The target is a bacterial ribosomal subunit interface protein, or possibly one domain of it.

Target sequence: MQINISGRSYEFSDDIQHYIQKRAKKLSRHIPNSLSLSVTMKRQKNSYTALVNHTTKKKIFHANAVSNHPTSALNQAMEKIESQIRRYKGRKRNIFKDLRYQGNMGQLIRNA

Starting binder: GIVYRPLTLDRSDGSTVTVTAPPSVLEVIERVGSRVVAVRTDENEVEIEFENGRSLLFNSDDVESIEA

Predicted complex (target, then binder):
């Protein structure tokens, strides 16, 4: 599995890089056909955004998280990916609602 | 804050779907470069299935709206 690490106004320490490698190995054990993990950290003032894409042959798992600490942003994004994989593995195929079958006006709106 | 923008995608049946989401999500969708076969949601996640056989899965909290 390929691991890609990128920073915008942020440098990854050796410890954080090793941490990412360990988390990537764990992910690859839990889902077959893992091809890559991409981690991007963007810093803007006191805010850190972690972006993570985990790519398998058939599926891309995407997560982002924001925190005032880079390790926290990374952990949150990685935990979202892990949760997505756990739900994917345990999913019965019928639990998603297909917008195509919910009619022409299928809509998801976040409450404001 | 999070910036959301709309992206209109062609579905394989000739209709469209509009996803309003952060650039990080939209960039992944654009890189796949394929028409959409289905969009599936629950309270936790959104899955977009593409005509080329791949799919994208992300948290529903990351999307502002999806209109079909």
């Amino acid at each position: 599995m390929q691991i890609n690490i990128s920073g915008r106004s942020y440098e990854f320490s050796d410890d954080i890089q090793h941490y990412i490698q360990k988390r990537a190995k764990k992910l690859s054990r839990h889902i077959p056909n893992s091809l890559s993990l991409s981690v991007t950290m963007k810093r803007q003032k006191n805010s850190y955004t972690a972006l993570v894409n985990h790519t398998t042959k058939k599926k891309i798992f995407h997560a982002n998280a924001v925190s005032n600490h880079p390790t926290s942003a990374l952990n949150q994004a990685m935990e979202k990916i892990e949760s997505q994989i756990r739900r994917y593995k345990g999913r019965k195929r019928n639990i998603f609602k297909d917008l195509r079958y919910q009619g022409n006006m299928g809509q998801l709106i976040r409450n404001a | 804050g999070i910036v959301y923008r709309p992206l209109t995608l062609d579905r394989s049946d000739g209709s469209t779907v509009t996803v309003t989401a952060p650039p990080s999500v939209l960039e992944v969708i654009e890189r796949v470069g394929s028409r959409v076969v289905a969009v599936r949601t629950d309270e936790n996640e959104v899955e977009i299935e593409f005509e080329n056989g791949r799919s994208l899965l992300f948290n529903s909290d990351d999307v502002e709206s999806i209109e079909a």

All the structures and outcomes here come from computation, not from experiment.

We begin with V37I/V39A/S55R. The binder's V37 hydrogen-bonds through its backbone to target R100, and V39 pairs with and rests on target L99. S55 pairs its backbone with target K58 and I60 and hydrogen-bonds to K59. For this mutant, predicted affinity falls sharply relative to the starting design, which remains our baseline. The backbone pairing at 39 and 55 survives, but the other contacts go. An arginine among target lysines may be unwelcome, though we can't separate the three substitutions.

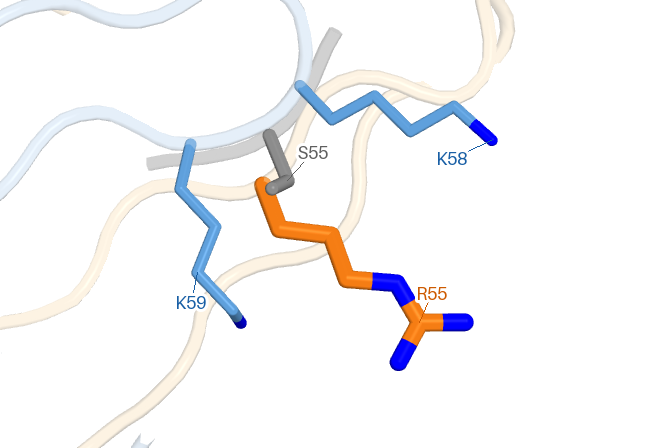
S55R beside target K58 and K59, with the old side chain gray, the new one orange and the target blue. Only one of the repeated predictions is pictured each time, with dashes for its possible hydrogen bonds; the description keeps to bonds found in a majority of the models.

Next is E45P, in a binder loop, where the glutamate lies against target Q84 and R87 and forms a salt bridge with R87. Predicted affinity comes out higher, and this becomes the baseline. Proline gives up the salt bridge but keeps the packing and adds a backbone hydrogen bond to target R91. The binder shifts, its E43 and E47 both form salt bridges with R91, and its contacts with target R110 and F96 recede. Proline restricts the backbone, so it may hold the loop in a shape that suits this target helix.

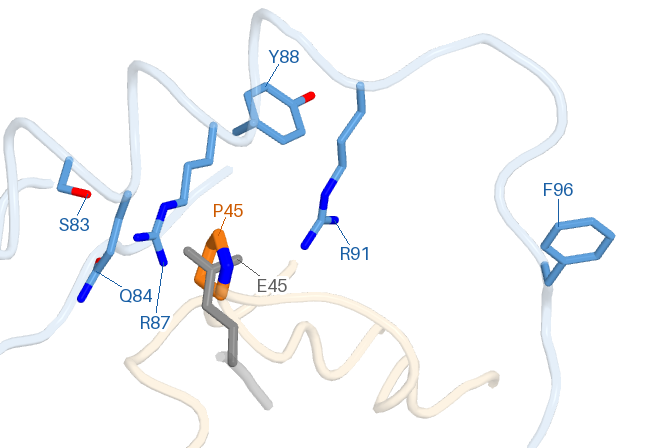
E45P with target Q84, R87, Y88 and R91.

Now take L7F/L9F/L57I. Binder L7 and L9 have no steady target contact, while L57 pairs with the target backbone at I60 and H62 and nestles against K59, F61 and Y88. I'd call this a heavy loser for predicted binding. I57 keeps the pairing but trades target Y88 for Q84, F9 reaches target L108, and binder D62 loses its hydrogen bond to target N64. Either the branching of isoleucine or the bulk of the phenylalanines could be responsible.

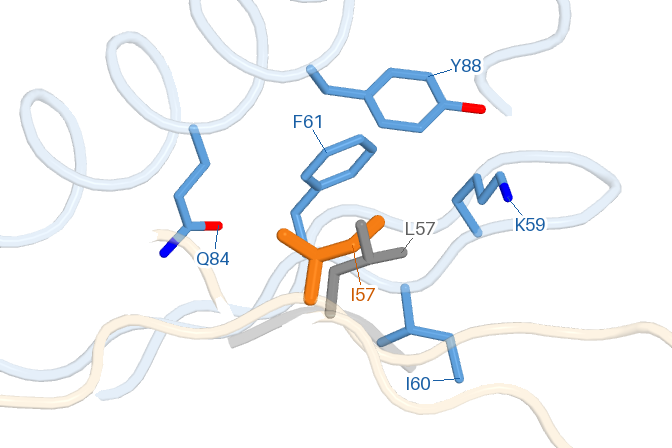
L57I with target K59, F61, Q84 and Y88.

In S24Q/A38I/I66M, only the binder's S24 starts with steady contacts, touching target L51 and hydrogen-bonding to H62. The modeled complex suggests much looser binding than the baseline. No reliable pose emerges, so we have no new contacts to read. Glutamine may be too long for the serine's place, but it isn't tested alone.

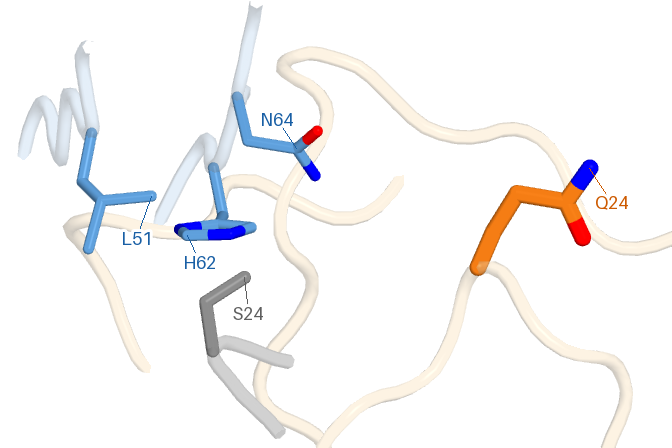
S24Q, laid onto the earlier pose, with target L51, H62 and N64.

D62E lengthens the binder loop residue that hydrogen-bonds to target N64. For the binder carrying it, predicted association is disfavored relative to the baseline. Glutamate still makes that bond, but the pose shifts. Perhaps the shorter aspartate holds the same partner with less freedom of movement.

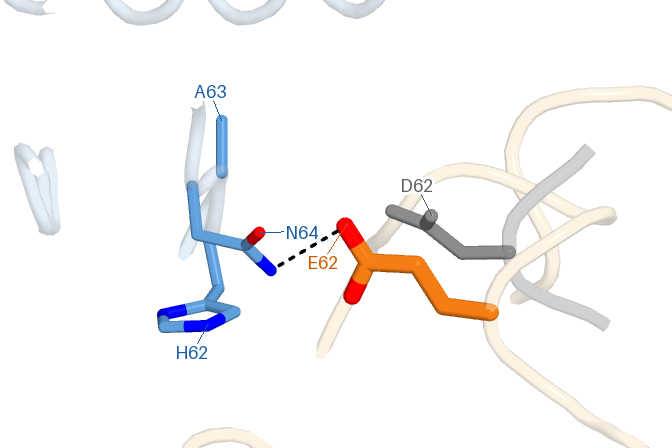
D62E with target H62, A63 and N64.

Back to binder L57, the leucine against target K59, F61 and Y88, this time with L57E alone. Predicted affinity drops steeply, and the model finds no dependable placement. A nearby lysine might seem to invite a negative charge, but the likelier reading is that these aromatic rings and the lysine's hydrocarbon stem need a nonpolar partner.

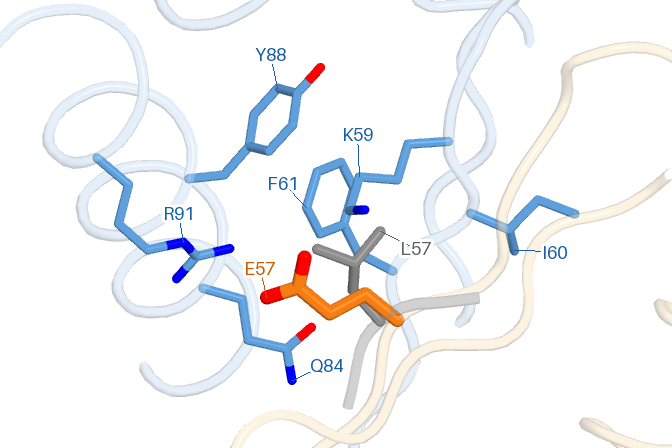
L57E with target K59, F61, Y88 and R91.

R54Q replaces a binder arginine that leans on target I60. The mutant's predicted affinity is similar to the baseline's, and we don't keep it. Glutamine only grazes target K58 and I60, which suggests that the arginine's charge and packing bring little net benefit.

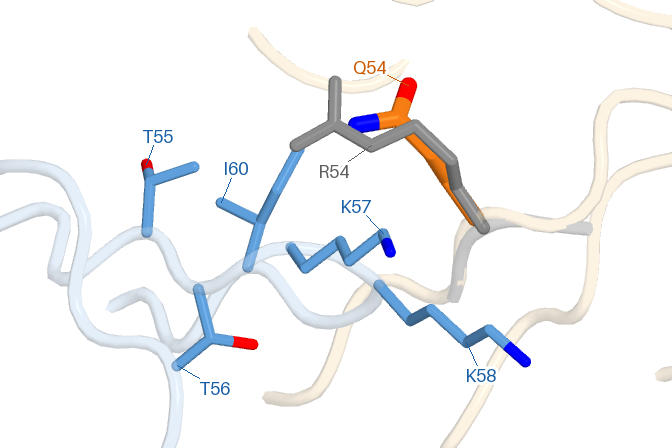
R54Q with target K57, K58 and I60.

E30D shortens a residue in the binder's helix that has no steady target contact. I'd call it a loser for predicted binding. Aspartate has no steady contact either, so the interface doesn't explain this. It is generally less comfortable in a helix than glutamate, which might account for the shift in pose.

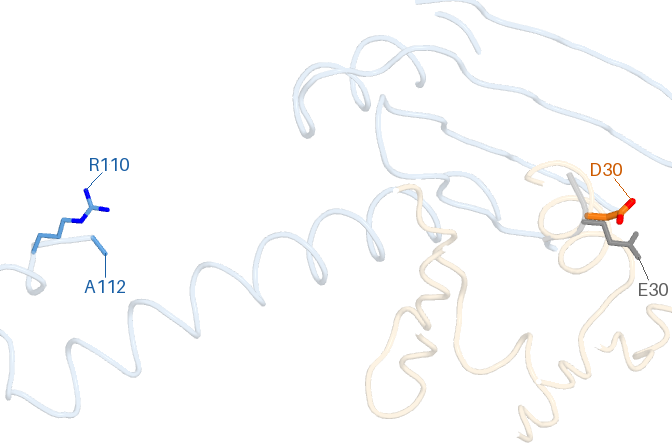
E30D with target R110 and A112.

L7V changes a residue in the binder's first strand, also without a steady target partner. The model suggests that it loosens binding greatly. Valine picks up no lasting contact, yet the pose moves and binder D62 lets go of target N64, as in the mutant containing L7F. I infer that leucine's particular shape supports the binder's own fold.

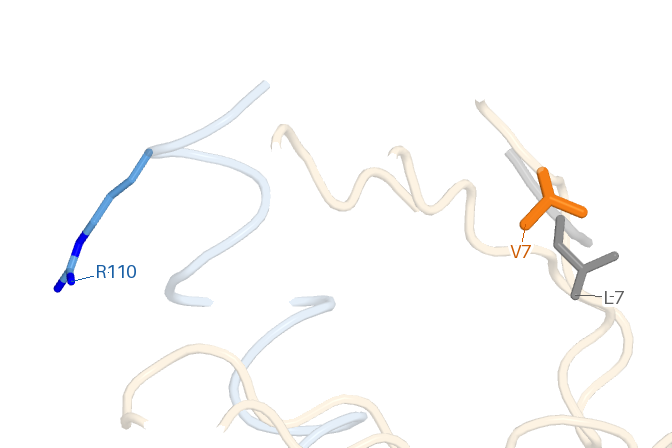
L7V with target R110.

Consider S24N/E30V/E47Y. Binder S24 meets target L51 and H62, E30 has no steady partner, and E47 forms salt bridges with target K59 and R91. Predicted association is strongly disfavored relative to the baseline. N24 preserves the serine's contacts and V30 gains none, while Y47 rests on R91 without either salt bridge. Binder D61 and D62 now pair with target K80, apparently without compensating. The lost bridges are a plausible cause, although position 30 is sensitive too.

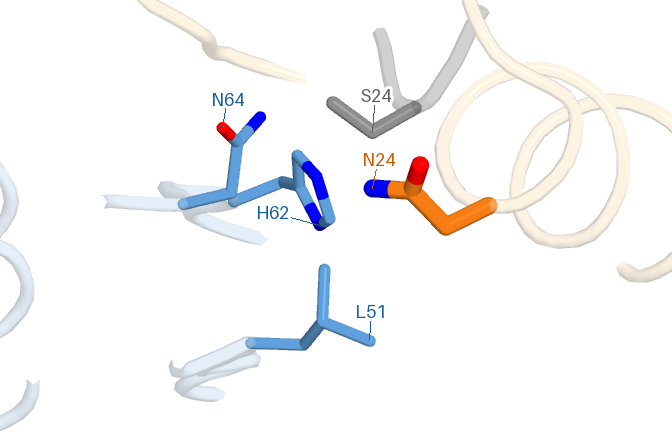
S24N with target L51, H62 and N64.

R54K revisits the binder arginine on target I60, now keeping the positive charge. Predicted affinity stays level, and the baseline stands. Lysine just brushes target K57 and K58. With glutamine giving the same outcome, this side chain seems to matter little.

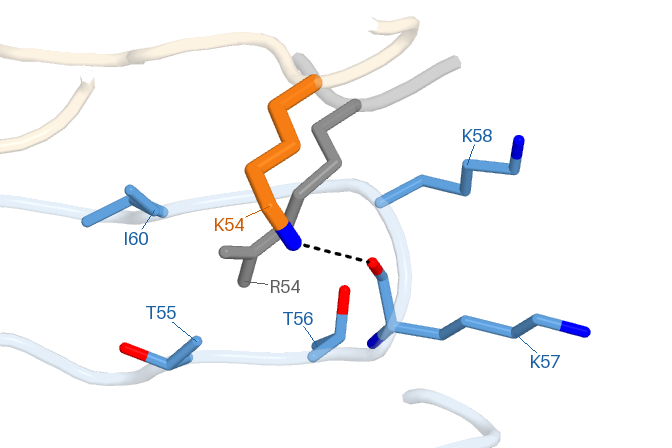
R54K with target K57, K58 and I60.

R31K alters a binder helix residue that only skims target N53. Its predicted affinity is about the same as the baseline's, so we leave it aside. Lysine has no steady contact, and presumably there was little to lose.

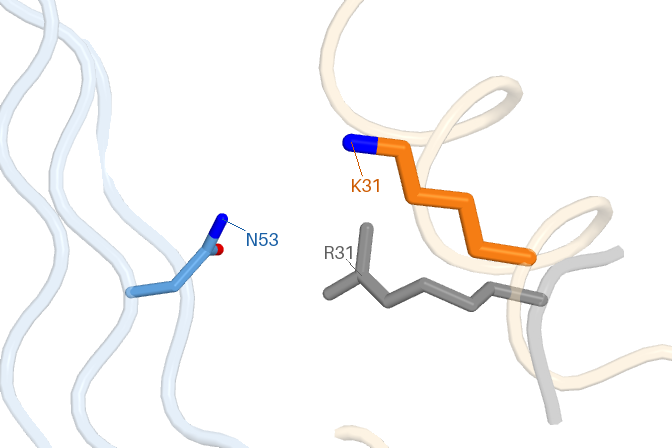
R31K with target N53.

Next comes R11F/L56A/L57R. Binder R11 has no steady partner, L56 sits on target I60, and L57 lies against target K59, F61 and Y88. I'd call this a major loser for predicted binding. No trustworthy pose appears. Another charge at 57 failing fits a need for a nonpolar residue, though the other two substitutions may share the blame.

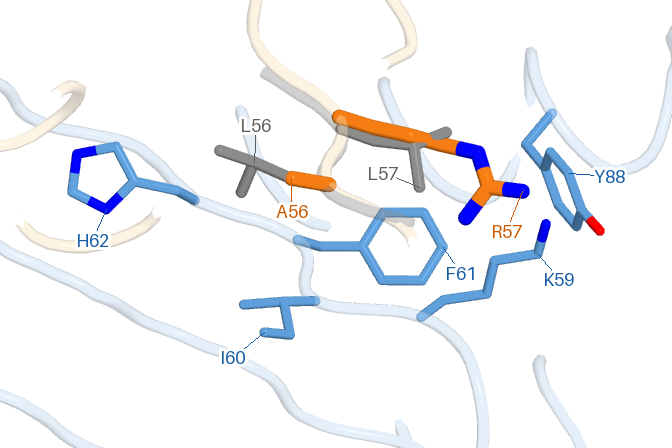
L57R and L56A, laid onto the earlier pose, with target K59, I60, F61, H62 and Y88.

With R31F, an aromatic ring replaces the binder arginine that skims target N53. The modeled complex suggests essentially unchanged binding, and the arginine stays. Phenylalanine finds no steady partner, so a hydrophobic group here seems to have nothing to bury itself against.

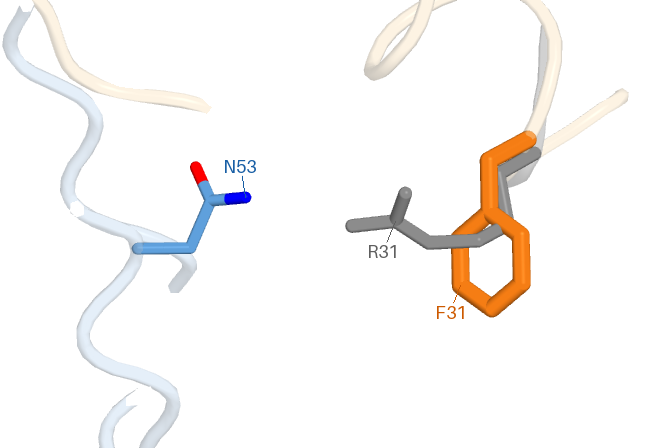
R31F with target N53.

A68V enlarges the binder's C-terminal residue, which has no steady target contact in the baseline. Predicted association is on par, and we keep alanine. Valine doesn't engage the target either, consistent with a chain end lying outside the interface.

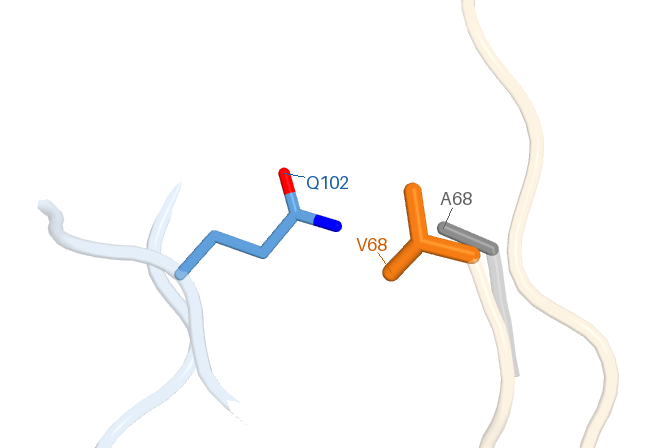
A68V, with the old binder laid onto the new pose, and target Q102.

Now I2V/T41I/I66V. Binder I2 just grazes target N64, and T41 and I66 have no steady contacts in the baseline. Predicted affinity rises, and we carry all three forward, alongside E45P, as the new baseline. The pose shifts, but none of the new side chains holds a target contact, so the interface offers no explanation. Better packing within the binder is possible, and we can't credit any single substitution.

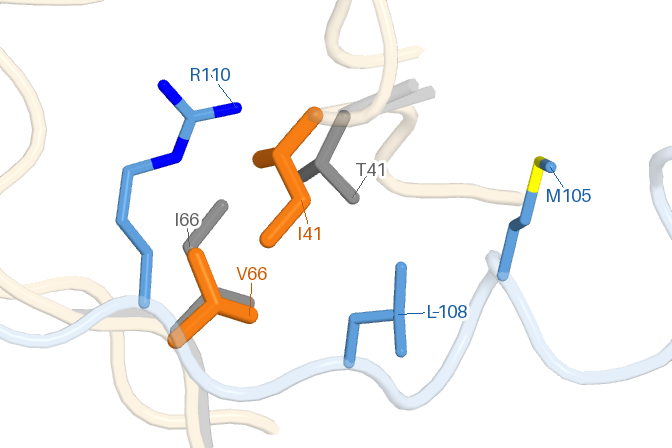
T41I and I66V, with the old binder laid onto the new pose, and target M105, L108 and R110.

In R31N/F58Q/N59F, binder R31 lightly touches target N53, F58 lies on target H62, and N59 rests against target K80 and hydrogen-bonds to Q84. The mutant's predicted affinity is far lower than the baseline's. There is no credible pose to inspect. Since position 31 tolerated two very different residues, I suspect the loss of the ring at 58 or the polar group at 59.

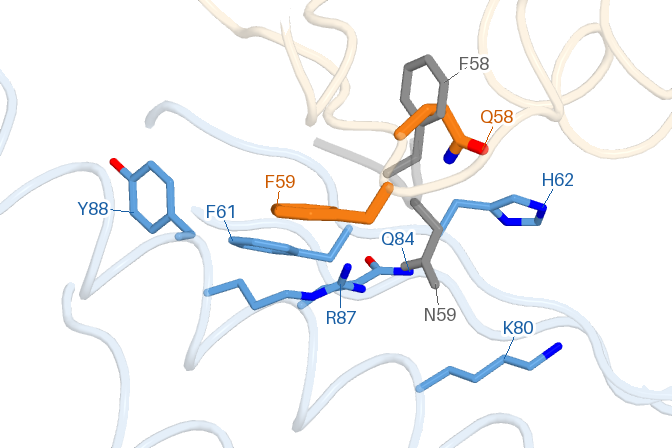
N59F and F58Q with target F61, H62, K80 and Q84.

Then there is R40S/E47I/L56A. Binder R40 has no steady contact, E47 bridges to target K59 and R91, and L56 covers target I60. I'd call this a loser for predicted binding. S40 grazes target L99, I47 settles on target Y88 with both salt bridges gone, and A56 hardly reaches I60. Binder D62 also swaps target N64 for K80. The new packing probably can't repay the lost charge pairing and leucine contact, though their costs can't be separated.

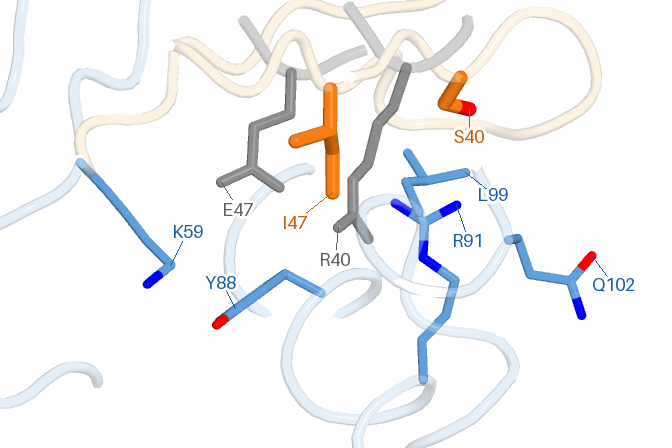
E47I and R40S with target K59, Y88, R91 and L99.

N59D puts a charge on the binder residue that touches target K80 and hydrogen-bonds to Q84. The model suggests little change in binding, so asparagine stays. Aspartate keeps the bond to Q84 but loses the packing on K80 and forms no salt bridge with it. The hydrogen bond may be what counts here.

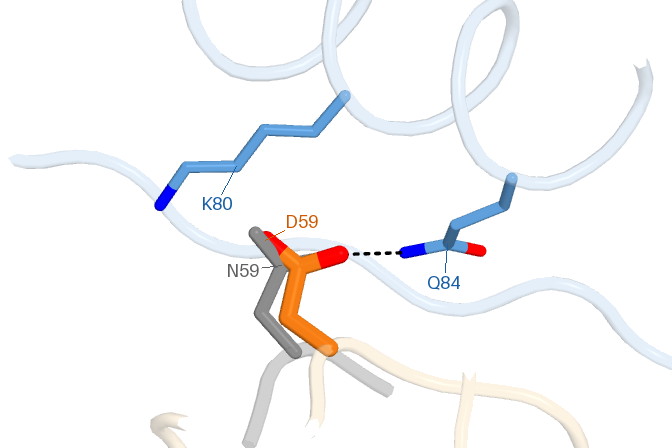
N59D with target K80 and Q84.

The best design overall therefore carries I2V/T41I/E45P/I66V. It has a confidently modeled interface and is predicted to bind far better than the start.

Final binder: GVVYRPLTLDRSDGSTVTVTAPPSVLEVIERVGSRVVAVRIDENPVEIEFENGRSLLFNSDDVESVEA

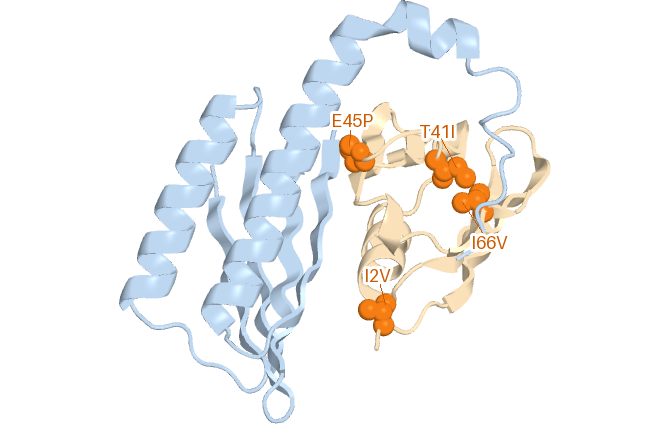
The final complex, with the target pale blue, the binder pale orange and the side chains that differ from the start as orange spheres.

So what does this target want? The predictions favor a binder strand whose residues 55 and 57 pair with the target backbone at K58, I60 and H62. Along it, they favor a small polar serine at 55, leucine at 56 on target I60, leucine at 57 against target F61 and Y88, and phenylalanine at 58 on target H62. Of these, only 57 is tested alone. Just beyond, binder position 59 takes asparagine or aspartate for target Q84, and 62 prefers aspartate to glutamate for target N64.

Against the target helix, the predictions favor proline at binder position 45, with glutamates at 43 and 47 meeting target R91 and the latter also reaching K59. The binder's own helix contributes S24 and V28, against target L51, I60 and H62. Binder positions 31, 54 and 68 tolerate the changes tried, without gain.

The models argue against a charge at binder position 57 and, less directly, against removing the acid at 47 or enlarging 24 and 55. They also warn against treating residues outside the interface as free to change: binder L7 and E30 are best kept, and the favored V2, I41 and V66 combination makes no steady target contact at all.